# Nanobody edits against a PD-(D/E)XK nuclease family protein from Cyanophyceae

Target: MQHAKPYWDSIEPVLQDIHEVRLVEGSVFHYDLSYAGRVDCVASYKGIPCVCDWKTADKPKGSVERLRDSPLQLAAYMGAVNQFYQEYGIHLRHALLVVAVPEMPAEVFWFEPDNMMIYWQQWERRVGEFWQRRGTMTPSSI

Starting nanobody (both chains numbered sequentially): QVQLQESGGGLVQPGGSLRLSCAASGTPLSYFTTGWYRQAPGKERELVASISSDGTTKYAESVEGRFTISRDNVKNTLYLQMNSLKPEDTAMYYCRDYFSGSWGQGTQVTVSS

Predicted starting complex, target first:
Amino acid sequence: MQHAKPYWDSIEPVLQDIHEVRLVEGSVFHYDLSYAGRVDCVASYKGIPCVCDWKTADKPKGSVERLRDSPLQLAAYMGAVNQFYQEYGIHLRHALLVVAVPEMPAEVFWFEPDNMMIYWQQWERRVGEFWQRRGTMTPSSI
Amino acid sequence: QVQLQESGGGLVQPGGSLRLSCAASGTPLSYFTTGWYRQAPGKERELVASISSDGTTKYAESVEGRFTISRDNVKNTLYLQMNSLKPEDTAMYYCRDYFSGSWGQGTQVTVSS
């Protein structure tokens, strides 16, 4: 409890801008690319539907480059949500990454549709390489 | 908002050819894997062909050598050239964008003698 309070205080102001929660810790699946995941949240940030992810850090990240694979993971979640929940009229184009930092306001990373399309292309390439390697592991030894 | 519109279906005799088109708006098809699917009466929808963002293609065994998927990035349009058509190719054909998960309305292909 006490160890979590500084992170909670950091993120709480951002939570005031999050509404219309549709999914919390939801399982998702992308049938065409054969991957699954668990998305932290699908909601609206300042009125815009998005996939949301929460992280903690001891210090601010400062830039998108220091987020490593987080933007790629957000794109993967977005594509899976869009396919898995399409019958519910969910079509996400934006993503939100919130980094809780002790004794500071949380860092908010907001990704526009053009950003997400580029990260999705990178994600597709990674998934394609994974399946290609599995295909090449079949039986040249037979 | 992603919109996909299939066209080019019709009635054709065995051995004939058709070219299907899928015009897309709201999404640049060159960024994503896109594909053609088909659904025959009483069957599940199945992948026919796909083309990845880097141009890599995949085909169902039943159509390999007869069908060709392609993409025109300027027109933002996906194509399926279908040659040597057989009665078992009769189905509703759909295109799909793997990022948005959207389906088109479909175009009917009927192959009968």

All structures and binding outcomes here come from prediction, not measurement.

## R96F

The R96F variant shows far poorer predicted binding than the starting design, the initial template. In CDR3, R96 forms a salt bridge with target D32, lies against Q83 and hydrogen-bonds to Q86. Phenylalanine probably suits these polar partners badly, and the candidate cannot be placed reliably.

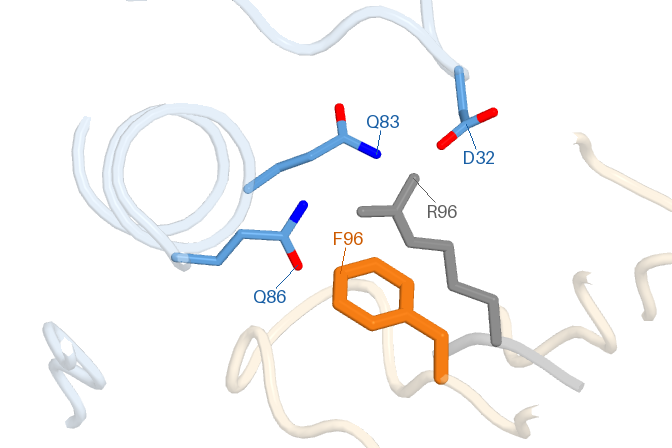
R96F beside target D32, Q83 and Q86, with the old side chain gray, the new one orange and target residues blue. Only one of the repeated predictions is pictured each time, with dashes for its possible hydrogen bonds; the description keeps to bonds found in a majority of the models.

## Y31R/F99L

Y31R/F99L severely compromises predicted affinity. In the template, Y31 of CDR1 rests on target M117, while F99 of CDR3 contacts M78, G79, M116, M117 and W120, a largely nonpolar helical patch. The candidate's pose is uncertain, and the edits' effects cannot be separated.

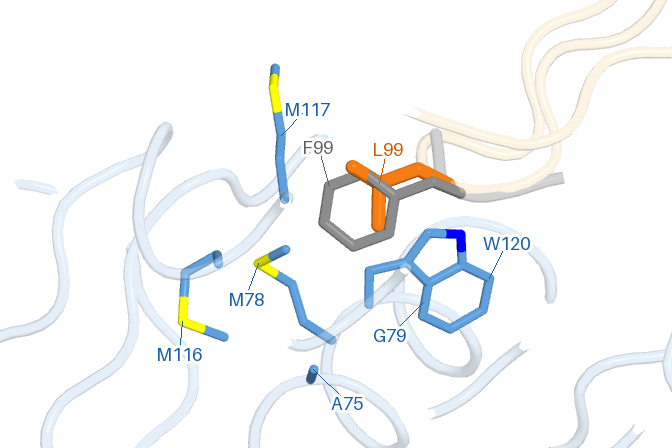
F99L with target M78, M117, W120 and their neighbors.

## T33V

For T33V, the prediction is a large regression from the template. T33 in CDR1 hydrogen-bonds to target E124 through both backbone and side chain. Valine is similar in shape but lacks the hydroxyl, which probably explains why no dependable pose emerges.

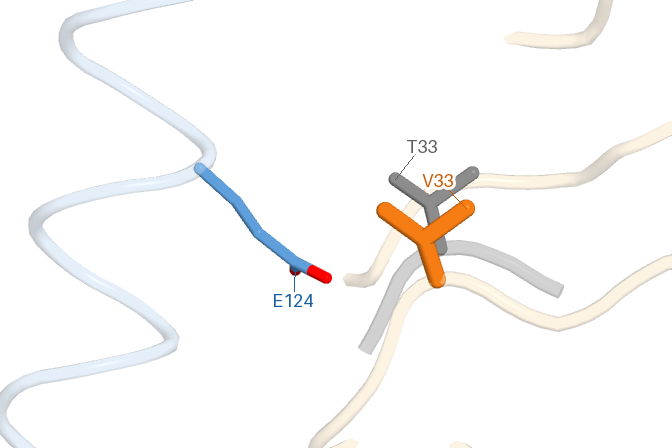
T33V beside target E124.

## F99I

Engineered into the template, F99I greatly loosens modelled binding and leaves the pose unresolved. Isoleucine remains hydrophobic but branches next to the backbone, so it may fit poorly where phenylalanine meets target M78, M117 and W120.

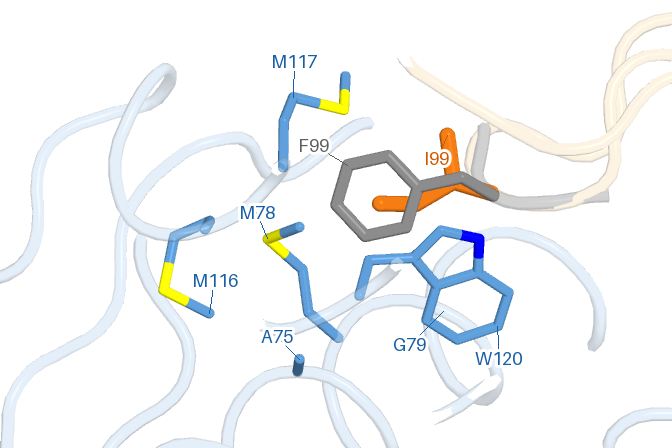
F99I among target residues including M78, M117 and W120.

## Y31F

The Y31F variant's predicted engagement with the target fades. Either ring lies against target M117, so the contacts do not explain the loss, although the sole chemical difference suggests that the hydroxyl is useful.

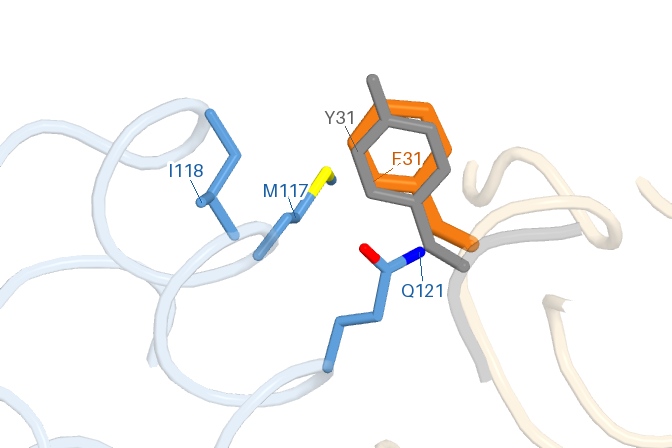
Y31F near target M117, I118 and Q121.

## Y31S/T33R

Benchmarked against the template, Y31S/T33R ranks lower for predicted binding, with no trustworthy pose. The edits remove the ring on target M117 and the hydroxyl bonded to target E124. Arginine could in principle pair with glutamate, but nothing here shows that it does, and either edit may be responsible.

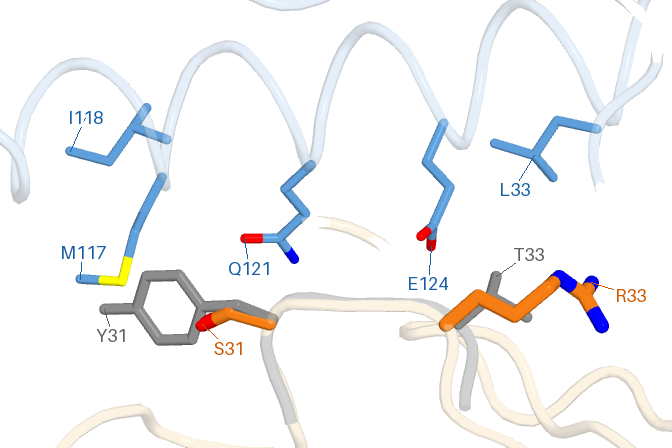
Y31S/T33R with target L33, M117, I118, Q121 and E124.

## Y98L

The Y98L variant shows poorer predicted binding. Like tyrosine, leucine at this CDR3 position contacts target H30, D32 and L33 and keeps a backbone hydrogen bond to H30. Binder F99, however, loses touch with target M117, suggesting that the larger ring helps seat the loop.

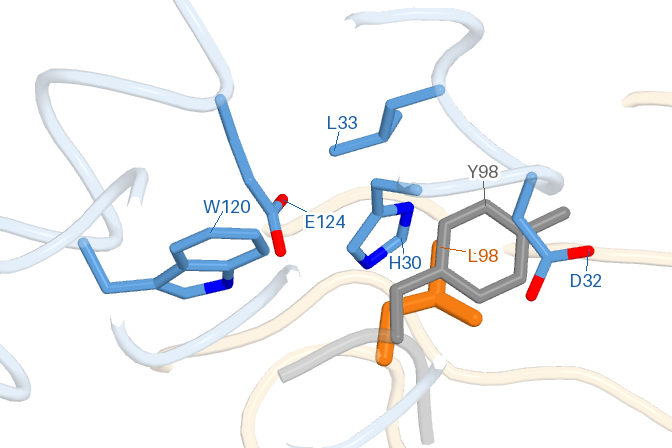
Y98L near target H30, D32, L33, W120 and E124.

## F32W

F32W compromises modelled affinity. Tryptophan retains this CDR1 position's contacts with target M117 and W120, but binder F99 loses target M116 and M117. The bulkier ring may crowd a patch that the two loops share.

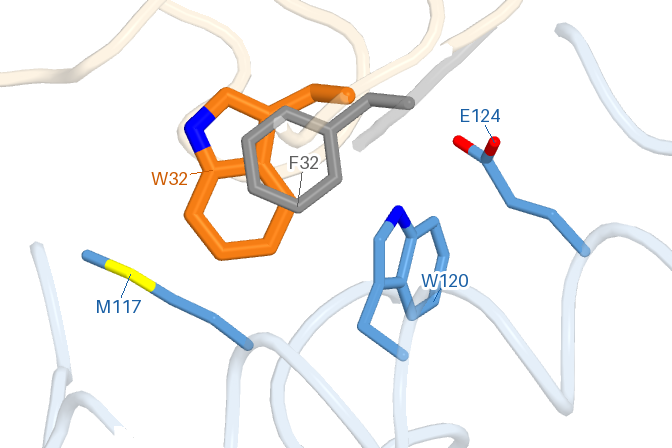
F32W beside target M117, W120 and E124.

## P28D

For P28D, the prediction is an improvement on the template. Proline in CDR1 sits against target M117, whereas aspartate only grazes it. No new contact at this position accounts for the gain, though replacing a rigid proline might let the loop settle differently. P28D is carried forward.

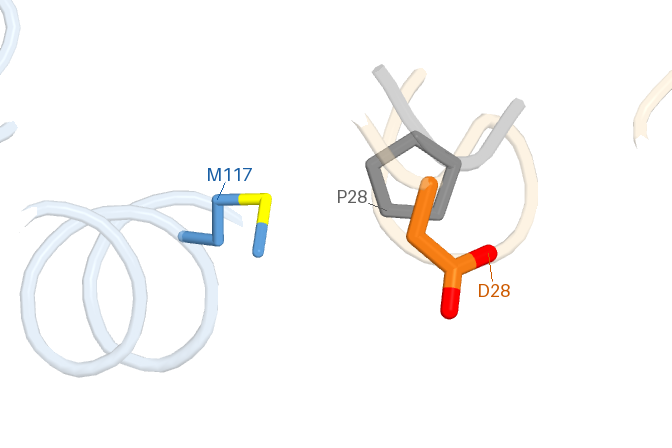
P28D next to target M117.

## F99Y

Introduced into the new template, F99Y loosens predicted binding. Tyrosine still meets target M78, M117 and W120, but loses G79, M116 and the backbone hydrogen bond that F99 now makes to N82. The added hydroxyl is probably awkward in this nonpolar site.

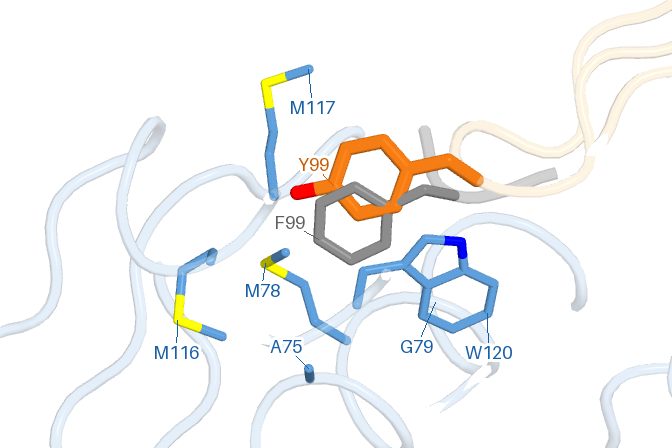
F99Y with target M78, G79, M116, M117, W120 and nearby A75.

## D54E/T56R

With D54E/T56R, predicted engagement intensifies. Neither original CDR2 residue contacts the target consistently, while E54 brushes target R125 and R56 brushes target Q132. Longer side chains may help bridge the gap, with glutamate complementing the charge of R125, but neither edit is isolated. Both join the template.

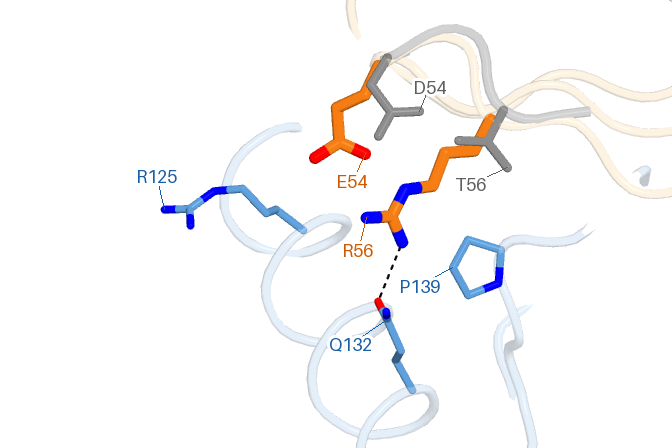
D54E/T56R near target R125, Q132 and P139.

## T57I/F99H

Against the template, T57I/F99H ranks far lower for computed binding and yields no reliable pose. T57 in CDR2 has no lasting target contact, whereas F99 occupies the patch around target M78 and W120. A polar histidine there is the likelier cause, although T57I may contribute.

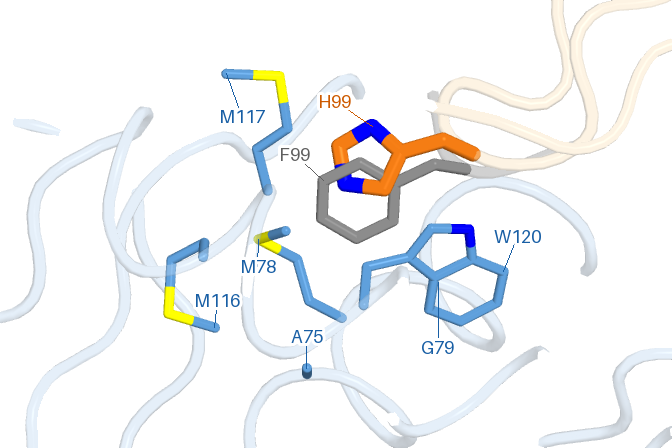
F99H among target residues including M78, M117 and W120.

## R96N/F99Y

The R96N/F99Y variant shows poorer predicted binding. The short asparagine gives up target D32 and Q83 and scarcely reaches Q86, while Y99 again lacks G79 and M116. Binder W103 gains contact with target Q86, but binder Y31 loses target I118. Since F99Y is already unfavorable alone, the cost of R96N is unclear.

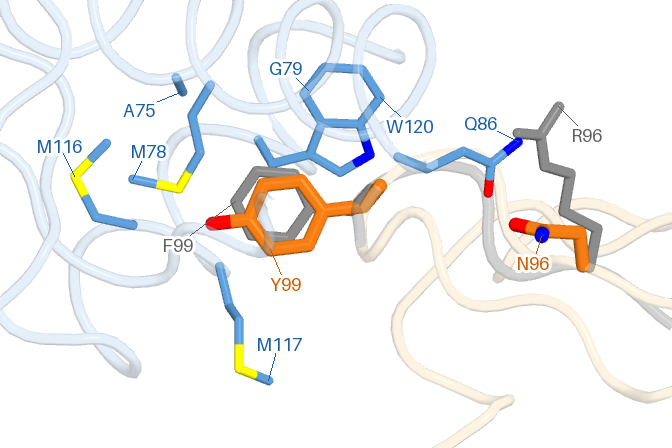
R96N/F99Y with target Q86, M78, M117, W120 and surrounding residues.

## F32I

F32I boosts predicted affinity. Isoleucine keeps target W120 but releases M117. Elsewhere, binder S30 gains a backbone hydrogen bond to target Q121, and binder G26 loses one to target R93. Taken with F32W, this suggests that a smaller hydrophobic residue lets CDR1 fit better. F32I enters the template.

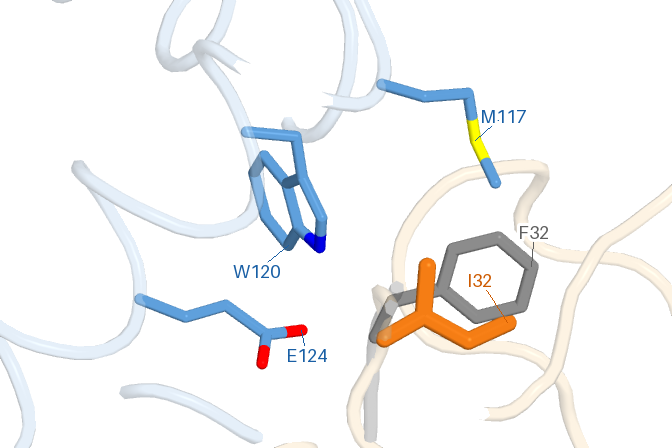
F32I beside target M117, W120 and E124.

## R96H/F99L

For R96H/F99L, the prediction is essentially no change from the template. Histidine only skims target D32, Q83 and Q86. Leucine keeps target M78, M117, W120 and the backbone bond to N82, but not G79 or M116. Added contacts may compensate: binder G26 bonds to target R93, while binder D28 and S53 meet target M117 and Q121, respectively. The salt bridge at position 96 thus appears dispensable here, and the template stays unchanged.

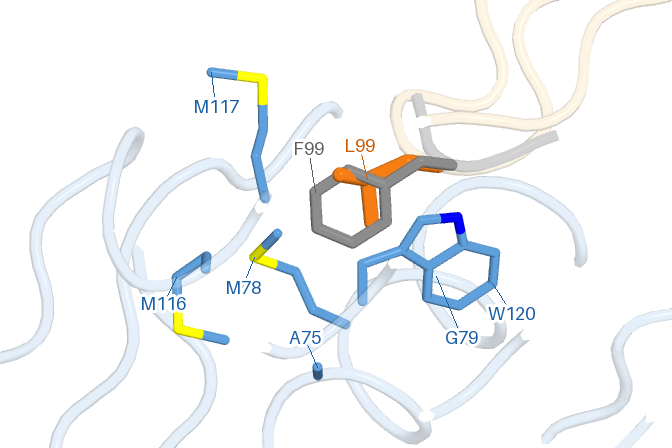
F99L with target A75, M78, G79, M116, M117 and W120.

## F99L/S100W

Built into the template, F99L/S100W tightens predicted binding. L99 again holds target M78, M117, W120 and N82. In CDR3, S100 makes only glancing contact with target N82 and H91, whereas tryptophan spreads across M78, R93, P113 and M117. Binder D28 gains target M117 and binder S53 hydrogen-bonds to target E124, although binder G101 loses its backbone bond to target Q86. The broad indole plausibly buries more nonpolar surface, but it is not tested without L99. Both edits are retained.

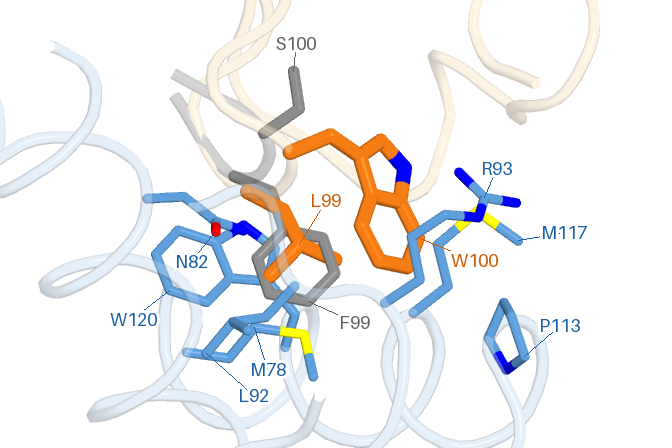
F99L/S100W against target M78, N82, L92, R93, P113, M117 and W120.

## Y31D/R96G

The Y31D/R96G variant's predicted engagement fades sharply, and its pose is uncertain. In the template, Y31 now covers target M117, I118 and Q121, while R96 contacts Q83 and hydrogen-bonds to Q86. Aspartate puts a charge by a largely nonpolar surface and glycine removes a side chain altogether, so either could drive the loss.

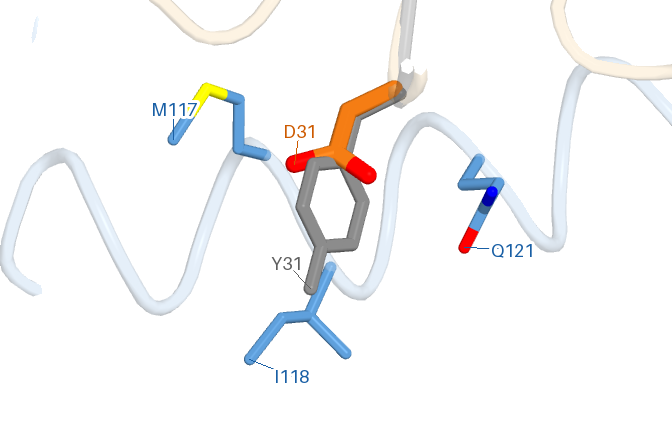
Y31D, with the variant laid onto the earlier design's pose, near target M117, I118 and Q121.

## Best design: P28D/F32I/D54E/T56R/F99L/S100W

This design ranks far above the start for predicted binding, and its interface is modelled with confidence.

Sequence: QVQLQESGGGLVQPGGSLRLSCAASGTDLSYITTGWYRQAPGKERELVASISSEGRTKYAESVEGRFTISRDNVKNTLYLQMNSLKPEDTAMYYCRDYLWGSWGQGTQVTVSS

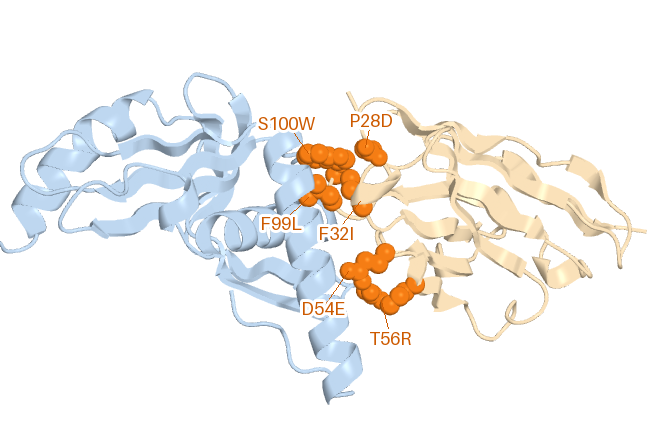
The final complex, with the target pale blue, the binder pale orange and side chains that differ from the start as orange spheres.

## What the predictions favor

The predictions favor hydrophobic coverage of target M78, P113, M117 and W120, supplied by binder I32, L99 and W100. Position 32 does best with a compact side chain. Position 99 accepts phenylalanine, or leucine in the later designs, and tryptophan at 100 is favorable together with that leucine. Tyrosine is preferred at 31, against target M117, I118 and Q121, and at 98, against target H30, D32 and L33.

Around this core, the target presents polar partners. The binder's T33 hydroxyl bonds to target E124, joined by S53. Binder E54, introduced with R56, forms a salt bridge with target R125 in the final model. Framework Y37 hydrogen-bonds to target D32, and binder R96 and W103 to target Q86. Position 96 appears to suit a sizeable polar residue, with histidine tolerated alongside L99. Aspartate is favored over proline at 28, for reasons the contacts leave open.

The predictions argue against removing the hydroxyl at 31 or 33, enlarging 32, shrinking 98, placing phenylalanine at 96, and putting isoleucine, tyrosine or probably histidine at 99.